# Designing a minibinder against the bacterial acyl carrier protein

The surface at stake is a small, mostly acidic patch of the bacterial acyl carrier protein. One helix supplies most of it: Ser36, Leu37, Ile40, Glu41, Phe44, Thr45, Glu47 and Asp48. Nearby loops add Asp35, Glu56, Arg57 and Lys58. The patch therefore mixes greasy spots (Leu37, Ile40, Phe44), a rim of negative charge, and a positive corner at Arg57 and Lys58. In the cell, Ser36 carries the arm that holds growing fatty acyl chains.

Target sequence: MADTLERVKALFIEKLEIKAEALTPEATLESLGLDSLDKIEFVFTLEDEFKISFPERKIELNTVQDVINIIDKLIAEKQAKA

The binder is an 89-residue minibinder that meets this patch with its first helix and three strands.

Starting binder sequence: SLEEEEALVERILNEILEAIISTLESKGFIVDRGSVFLAEKGGVYLIVVGIDARRKSDPGRPVRVLIERPVSEDAVDEMIDAILEELNQ

Predicted complex (target, then binder):
């Protein structure tokens, strides 16, 4: 949780040049300036960082908290399959 | 129902991605990963695709292609053509 949050925030800052003060759990990715291409590219970045695979379809990535939640879920699912 | 419509959309998107990947592989590329989803922009639905791929003959040169097109019968062929153009540069 804390490790996921800090790692995700670092990626938002480093890869998307988003200011740290804008990265609240309630912030929407739209409000942070991400368009559809930004989102799919960021999914690849997250997959690389966390060694996970996002499903190939609609993932609800509305807010920063949504991103954290799905990453934790996918990590847990990966561990359960192992 | 809404659940049936979402499942159909998911199936269609998976078929689109599979067609893109299969075509790229048939043309001598290694596809390291691909992703697809449906987006909406200004009231228009878009198919959004991300591909990480490289040529079998030049495996040390990976390329990432990010592309979006309005939903249409021609969108898949248009995306494949555009992806191939990027990969062949």
């Amino acid at each position: 949780m804390a490790d996921t949050l800090e790692r995700v925030k670092a990626l938002f800052i480093e890869k998307l040049e988003i200011k740290a003060e804008a990265l609240t759990p309630e912030a929407t990715l739209e409000s942070l300036g991400l368009d559809s291409l930004d989102k799919i590219e960021f999914v690849f970045t997250l997959e690389d960082e966390f060694k996970i695979s996002f499903p190939e379809r609609k993932i609800e990535l509305n807010t920063v908290q949504d991103v954290i939640n799905i990453i934790d879920k996918l990590i847990a699912e990966k561990q359960a399959k192992a | 129902s809404l659940e049936e419509e979402e499942a159909l959309v998911e199936r269609i998107l998976n078929e689109i991605l599979e067609a893109i990947i299969s075509t790229l592989e048939s043309k001598g590329f290694i596809v390291d990963r691909g992703s697809v989803f449906l987006a909406e922009k200004g009231g228009v639905y878009l198919i959004v695709v991300g591909i990480d791929a490289r040529r079998k003959s030049d495996p040390g040169r990976p390329v990432r292609v990010l592309i979006e097109r309005p939903v249409s019968e021609d969108a898949v062929d248009e995306m494949i053509d555009a992806i191939l153009e990027e990969l062949n540069q």

In the starting model, binder Glu10 and Leu17 on helix 1 lie against target Arg57 and Glu56. On strand 1, Arg33 reaches Phe44, Glu47 and Asp48, while Ser35 and Phe37 cover Ile40. Val48 and Asp52 on strand 2, and Arg64, Leu66 and Glu68 on strand 3, complete the contact. All structures and binding effects here are computed predictions; nothing was measured in the laboratory. Each candidate is compared with the template, the best design so far.

1. The first candidate combines Val36 to Asp (strand 1) with Gly50 to Ala and Asp52 to Tyr (both strand 2). Predicted affinity falls sharply, and the template stays. In the template, Val36 lightly touches Ile40, Glu56 and Arg57, Gly50 grazes Ile40 and Phe44, and Asp52 rests on Phe44. The model finds no reliable pose for the candidate, so its new contacts are unknown. A charged Asp36 beside greasy Ile40 may be one cost, but the three mutations cannot be separated.

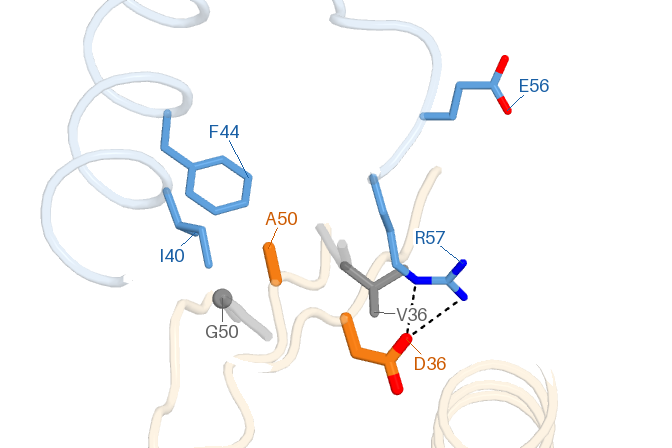
Val36 to Asp and Gly50 to Ala near target Ile40, Phe44, Glu56 and Arg57, with the old side chains gray, the new ones orange and the target's residues blue. Dashes in these pictures mark polar contacts in a single prediction; the discussion ignores those that don't recur across predictions.

2. Next come Glu10 to Phe and Asn14 to Gly on helix 1, with Arg33 to Asn on strand 1. This candidate is expected to hurt binding badly, so the template is kept. Arg33 does a great deal in the template: it forms salt bridges with Glu47 and Asp48, hydrogen-bonds to the backbone of Phe44 and lies against that ring. Glu10 contacts Arg57, and Asn14 sits near Glu56. No dependable pose emerges. Asn33 has no charge to offer the two acids, a likely part of the loss.

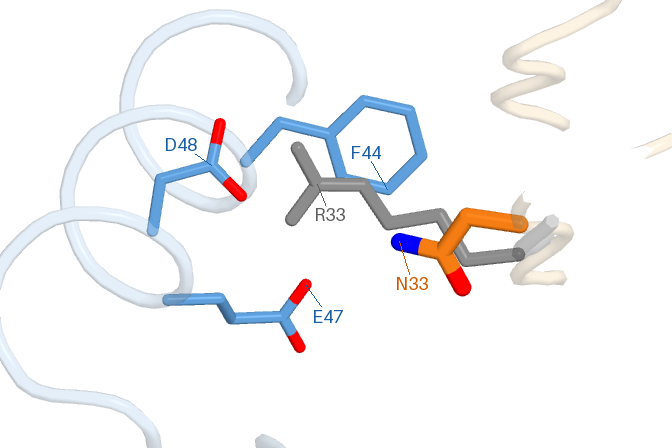
Arg33 to Asn near target Phe44, Glu47 and Asp48.

3. Here Phe37 to Ile (strand 1), Gly50 to Ala (strand 2) and Glu68 to Ala (strand 3) are made together. Computed binding goes down by a large margin, leaving the template in place. Phe37 covers Ser36 and Ile40, while Glu68 hydrogen-bonds to Ser36 and touches Leu37. Ala68 cannot make that side-chain hydrogen bond, which may contribute. With no trustworthy pose, the blame cannot be divided.

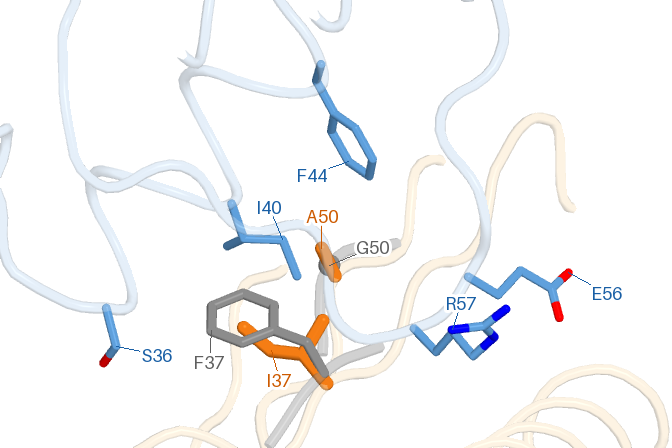
Phe37 to Ile and Gly50 to Ala, laid onto the earlier design's pose, near target Ser36, Ile40, Phe44, Glu56 and Arg57.

4. A single mutation follows on strand 3, Arg64 to Ile. Predicted affinity decreases, and the template does not change. Arg64 lies against Phe44, close to the target's acidic residues. Ile64 could still offer a greasy surface, but it has no positive charge, which probably matters beside so many acids. The modelled pose is too uncertain to show more.

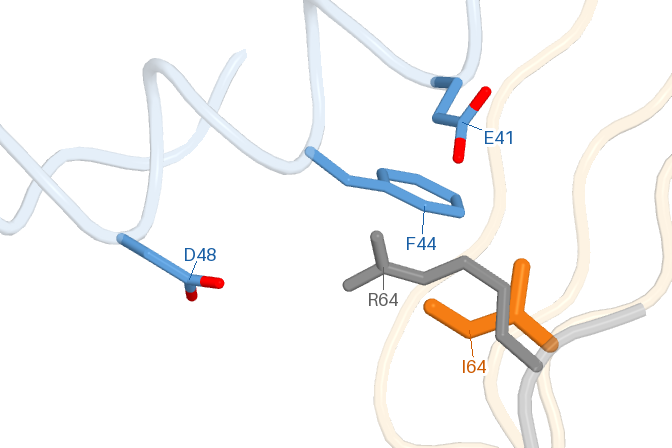
Arg64 to Ile near target Glu41, Phe44 and Asp48.

5. Glu10 to Ala on helix 1 is paired with Arg33 to Met on strand 1. The pair is expected to hurt strongly, so the template carries on. Met33 is long and flexible, and could in principle touch Phe44, but it cannot form the salt bridges that Arg33 makes with Glu47 and Asp48. That missing charge is a reasonable suspect. Ala10 also shortens the side chain facing Arg57, and the model gives no firm pose to weigh the two.

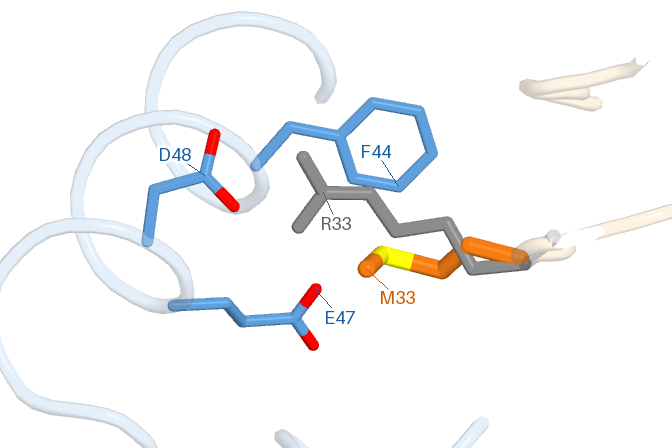
Arg33 to Met, laid onto the earlier design's pose, near target Phe44, Glu47 and Asp48.

6. Val48 to Leu, on strand 2, is tested alone. Computed binding goes down, and the template remains. This time the pose is clear: Leu48 still covers Ser36 and Ile40, just as Val48 did. Around it, Arg64 gains a salt bridge with Asp48, but Ser35 loses its contact with Ile40 and Glu68 its hydrogen bond to Ser36. Perhaps the slightly larger side chain disturbs its neighbors.

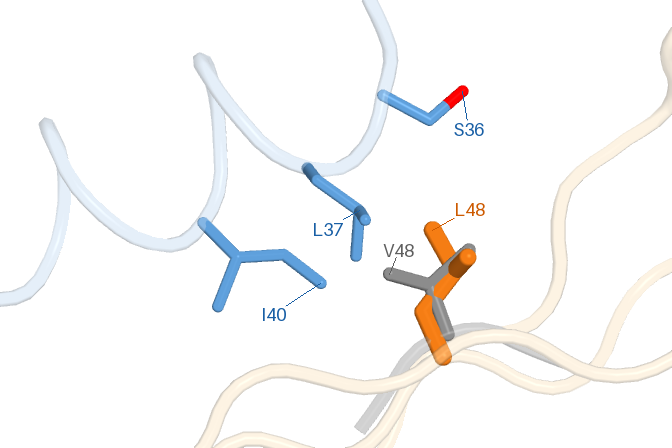
Val48 to Leu near target Ser36, Leu37 and Ile40.

7. This candidate carries Leu17 to Trp on helix 1 and Arg33 to Tyr on strand 1. Predicted affinity drops steeply; the template is unchanged. Tyr33 could in principle pair its ring with Phe44, yet it brings no positive charge to Glu47 and Asp48, which may explain part of the loss. Trp17 is a much bulkier neighbor for Glu56 than Leu17. The model does not place either one reliably.

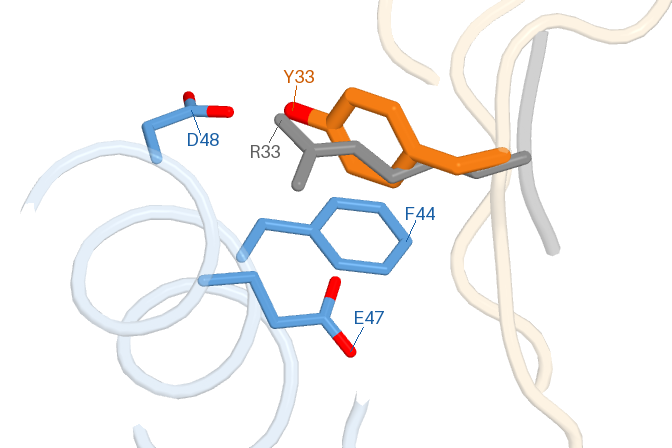
Arg33 to Tyr, laid onto the earlier design's pose, near target Phe44, Glu47 and Asp48.

8. Glu10 to Ser (helix 1) and Leu66 to Tyr (strand 3) are introduced together. The change is expected to hurt, and the template holds. Glu10 lies against Arg57 and Leu66 against Glu41. Ser10 is short and uncharged, so it offers the positive Arg57 less, a possible cause. The effect of Tyr66 cannot be told apart, since the pose is not dependable.

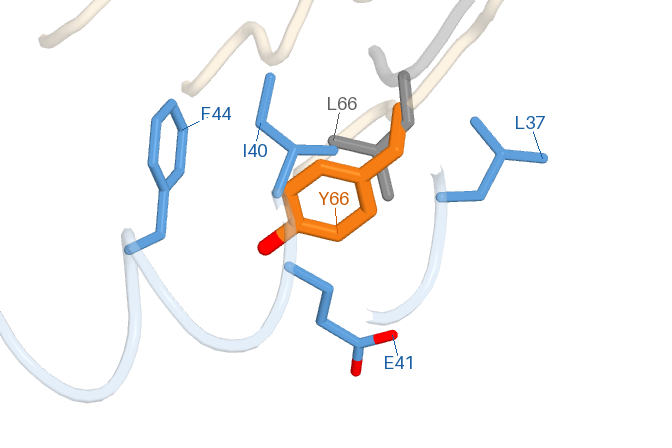
Leu66 to Tyr near target Leu37, Ile40, Glu41 and Phe44.

9. Three mutations arrive at once: Glu10 to Asp and Asn14 to Asp on helix 1, and Phe37 to Gln on strand 1. Predicted affinity rises, and this candidate becomes the template. Asp10 now forms a salt bridge with Arg57, plus a hydrogen bond from its own backbone. Asp14 also pairs with Arg57, despite sitting near the like-charged Glu56. Gln37 keeps Ile40 but drops Ser36. Elsewhere, Lys41 pairs with Asp35, Arg64 pairs with Asp48 and Val48 reaches Leu37, while Glu68 loses its hydrogen bond to Ser36. Added negative charge around Arg57 plausibly helps, though the trio was not separated.

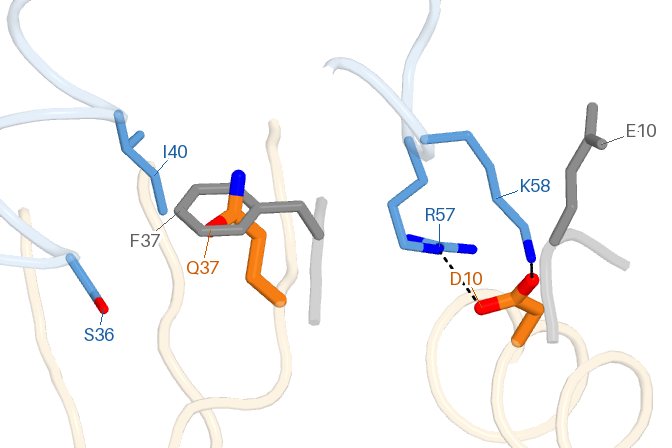
Phe37 to Gln and Glu10 to Asp near target Ser36, Ile40, Arg57 and Lys58.

10. On the new template, Asp14 to Asn (helix 1), Arg33 to Asp (strand 1) and Arg64 to Met (strand 3) are combined. Computed binding goes down heavily, so the template stands. All three template residues hold salt bridges: Asp14 with Arg57, Arg33 with Glu47 and Asp48, and Arg64 with Asp48. Asp33 would place negative charge before negative charge, a likely source of repulsion. No solid pose is available to rank the three losses.

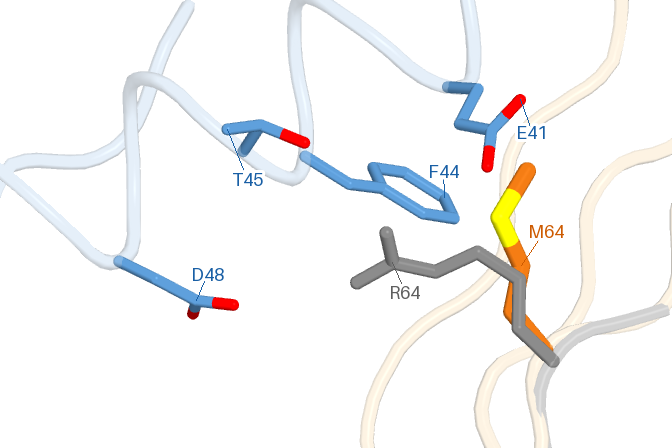
Arg64 to Met, laid onto the earlier design's pose, near target Glu41, Phe44, Thr45 and Asp48.

11. Asp52 to Asn (strand 2) joins Arg64 to Ile and Leu66 to Arg (both strand 3). The result is a large predicted loss of affinity, and the template survives. Asp52 and Arg64 both touch Phe44, and Leu66 covers Ile40 and Glu41. Arg66 might suit Glu41, but a charged side chain is a poorer match for Ile40, which may count against it. Again the pose is unreliable and the mutations are entangled.

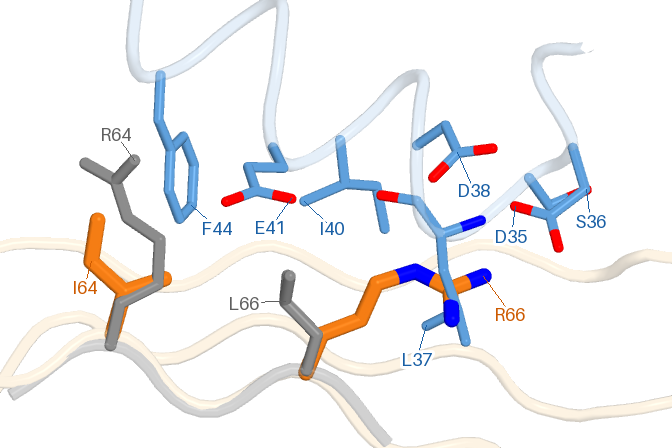
Leu66 to Arg and Arg64 to Ile, laid onto the earlier design's pose, near target Asp35, Ser36, Leu37, Asp38, Ile40, Glu41 and Phe44.

12. Glu68 to Asn, on strand 3, is made alone. It is expected to help, and it becomes the template. Asn68 still touches Leu37, as Glu68 did, but the whole pose shifts. Arg33 now contacts Ser53 and hydrogen-bonds to the backbone of Phe54, and Ala39 meets Ser36. In exchange, Asp10 loses its backbone hydrogen bond to Arg57, and Leu13 its contact there. Removing a negative charge that faces an acidic target is a plausible benefit.

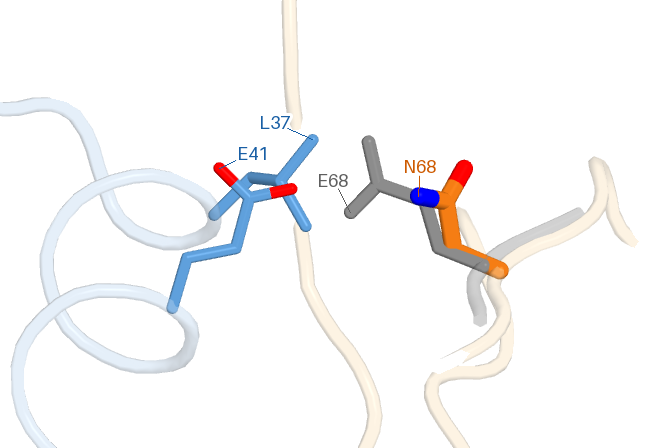
Glu68 to Asn, with the old binder laid onto the new pose, near target Leu37 and Glu41.

13. Glu6 to Gln and Asp10 to Gln on helix 1 are joined by Asn68 to Phe on strand 3. Predicted affinity falls, and the template is retained. Residue 6 has no steady contact before or after. Asp10 had salt bridges with Arg57 and Lys58, whereas Gln10 has no lasting contact, and Asp14 loses its salt bridge with Arg57 too. Phe68 still covers Leu37, and Arg33 gains a hydrogen bond to Ser53. The weakened charge pairing at Arg57 is the likeliest clue.

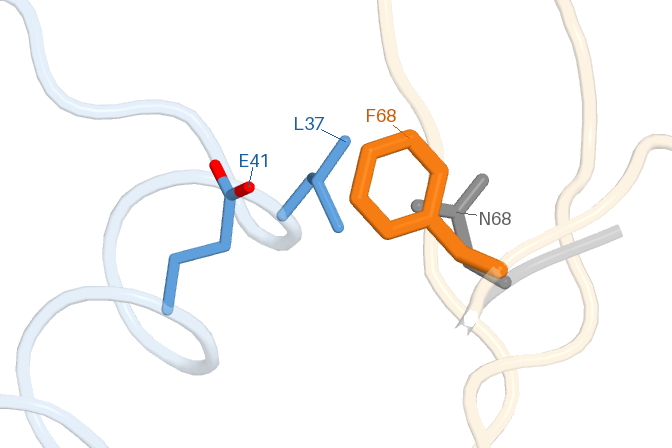
Asn68 to Phe near target Leu37 and Glu41.

14. Ser35 to Asn and Lys41 to Ala on strand 1 are combined with Arg64 to Met on strand 3. Computed binding decreases; the template is not replaced. Asn35 gains contact with Phe44 and a hydrogen bond to the backbone of Pro55. Ala41, however, gives up the salt bridge with Asp35, and Met64 keeps Phe44 but loses the salt bridges with Glu47 and Asp48. The pose shifts, and Asp14 also lets go of Arg57. Lost charge pairing could outweigh the gains.

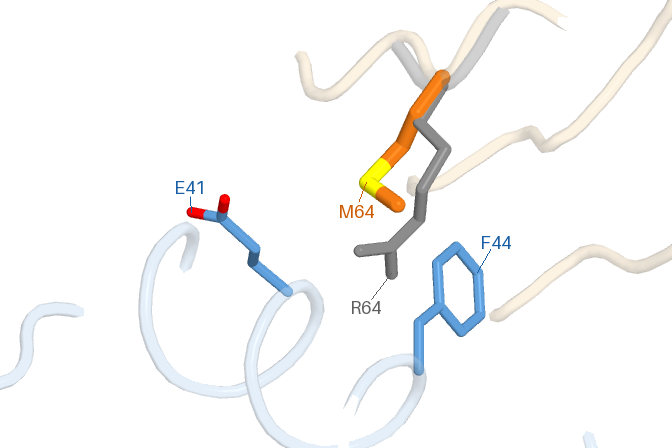
Arg64 to Met, with the old binder laid onto the new pose, near target Glu41 and Phe44.

15. Lys41 to Glu (strand 1) comes with Ile67 to Val (strand 3). Predicted affinity increases, and the candidate takes over as the template. Lys41 had paired with Asp35; Glu41 instead hydrogen-bonds to both the side chain and the backbone of Ser36. Val67 only grazes Leu37, where Ile67 had no steady contact. The pose shifts again: Arg33 returns to the backbone of Phe44, and Asp10 and Leu13 regain Arg57. The new hydrogen bonds may repay the lost salt bridge, but the two mutations were not tested apart.

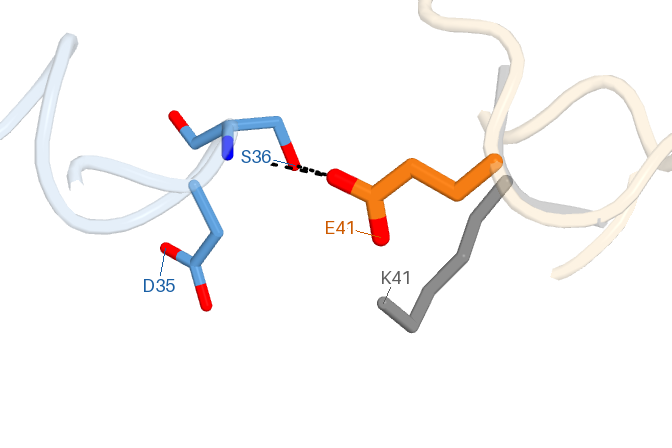
Lys41 to Glu, with the old binder laid onto the new pose, near target Asp35 and Ser36.

16. Tyr45 to Pro and Val49 to Ala on strand 2 are made with Gly60 to Asn in a loop. Together they are expected to help, and the candidate becomes the template. Residues 45 and 60 have no steady target contact before or after, and residue 49 grazes Ile40 both times. The visible changes lie elsewhere: Gln37 gains hydrogen bonds to Arg57 and the backbone of Glu56, while Asp10 still touches Arg57 but loses its salt bridge and backbone hydrogen bond. These contacts do not clearly explain the gain.

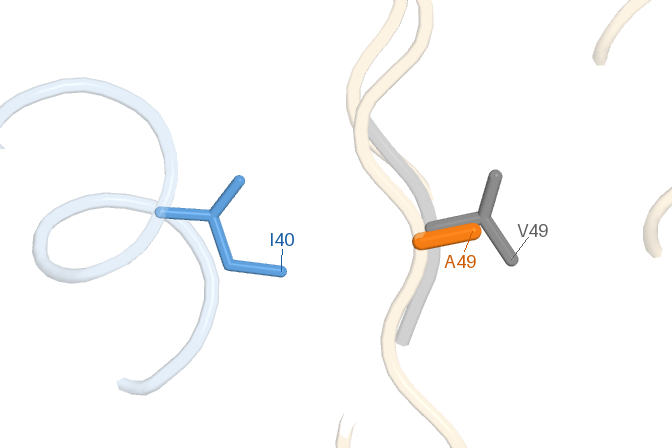
Val49 to Ala near target Ile40.

This last candidate is the best design overall, with a predicted affinity far better than the starting binder's.

Final binder sequence: SLEEEEALVDRILDEILEAIISTLESKGFIVDRGSVQLAEEGGVPLIVAGIDARRKSDPNRPVRVLVNRPVSEDAVDEMIDAILEELNQ

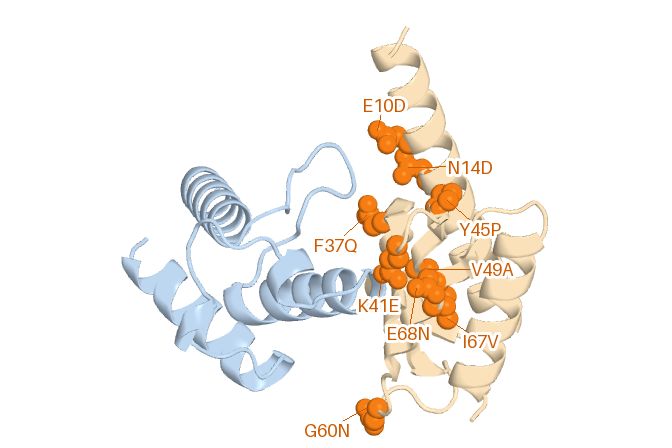
The whole final complex, with the target pale blue, the binder pale orange and the side chains that differ from the start shown as orange spheres.

What does this target want? Above all, the predictions favor positive charge facing Glu47 and Asp48. Every replacement of Arg33 (Asn, Met, Tyr or Asp) comes with a large predicted loss, though always alongside other mutations. Arg64 looks similar: Ile alone hurts, and Met appears only in losing combinations.

Around Arg57, the predictions favor negative charge at positions 10 and 14. Asp at both belongs to an improving trio, while Phe, Ala, Ser and Gln at position 10 all occur in weaker candidates.

Over Leu37 and Ile40, a compact greasy surface looks best. Val48 is preferred to Leu in a direct test, and Leu66 is worth keeping, since Tyr and Arg there appear only in losing sets. Near Ser36, small or polar hydrogen-bonding side chains do well: Asn68 helps on its own, and Glu41 and Gln37 each arrive in improving combinations.

The things to avoid are uncharged or acidic side chains in place of Arg33, loss of the charge at Arg64, and loss of the acids facing Arg57. Changes at Gly50 and Asp52 also appear only in losing sets, so caution is sensible there, though neither was tested alone.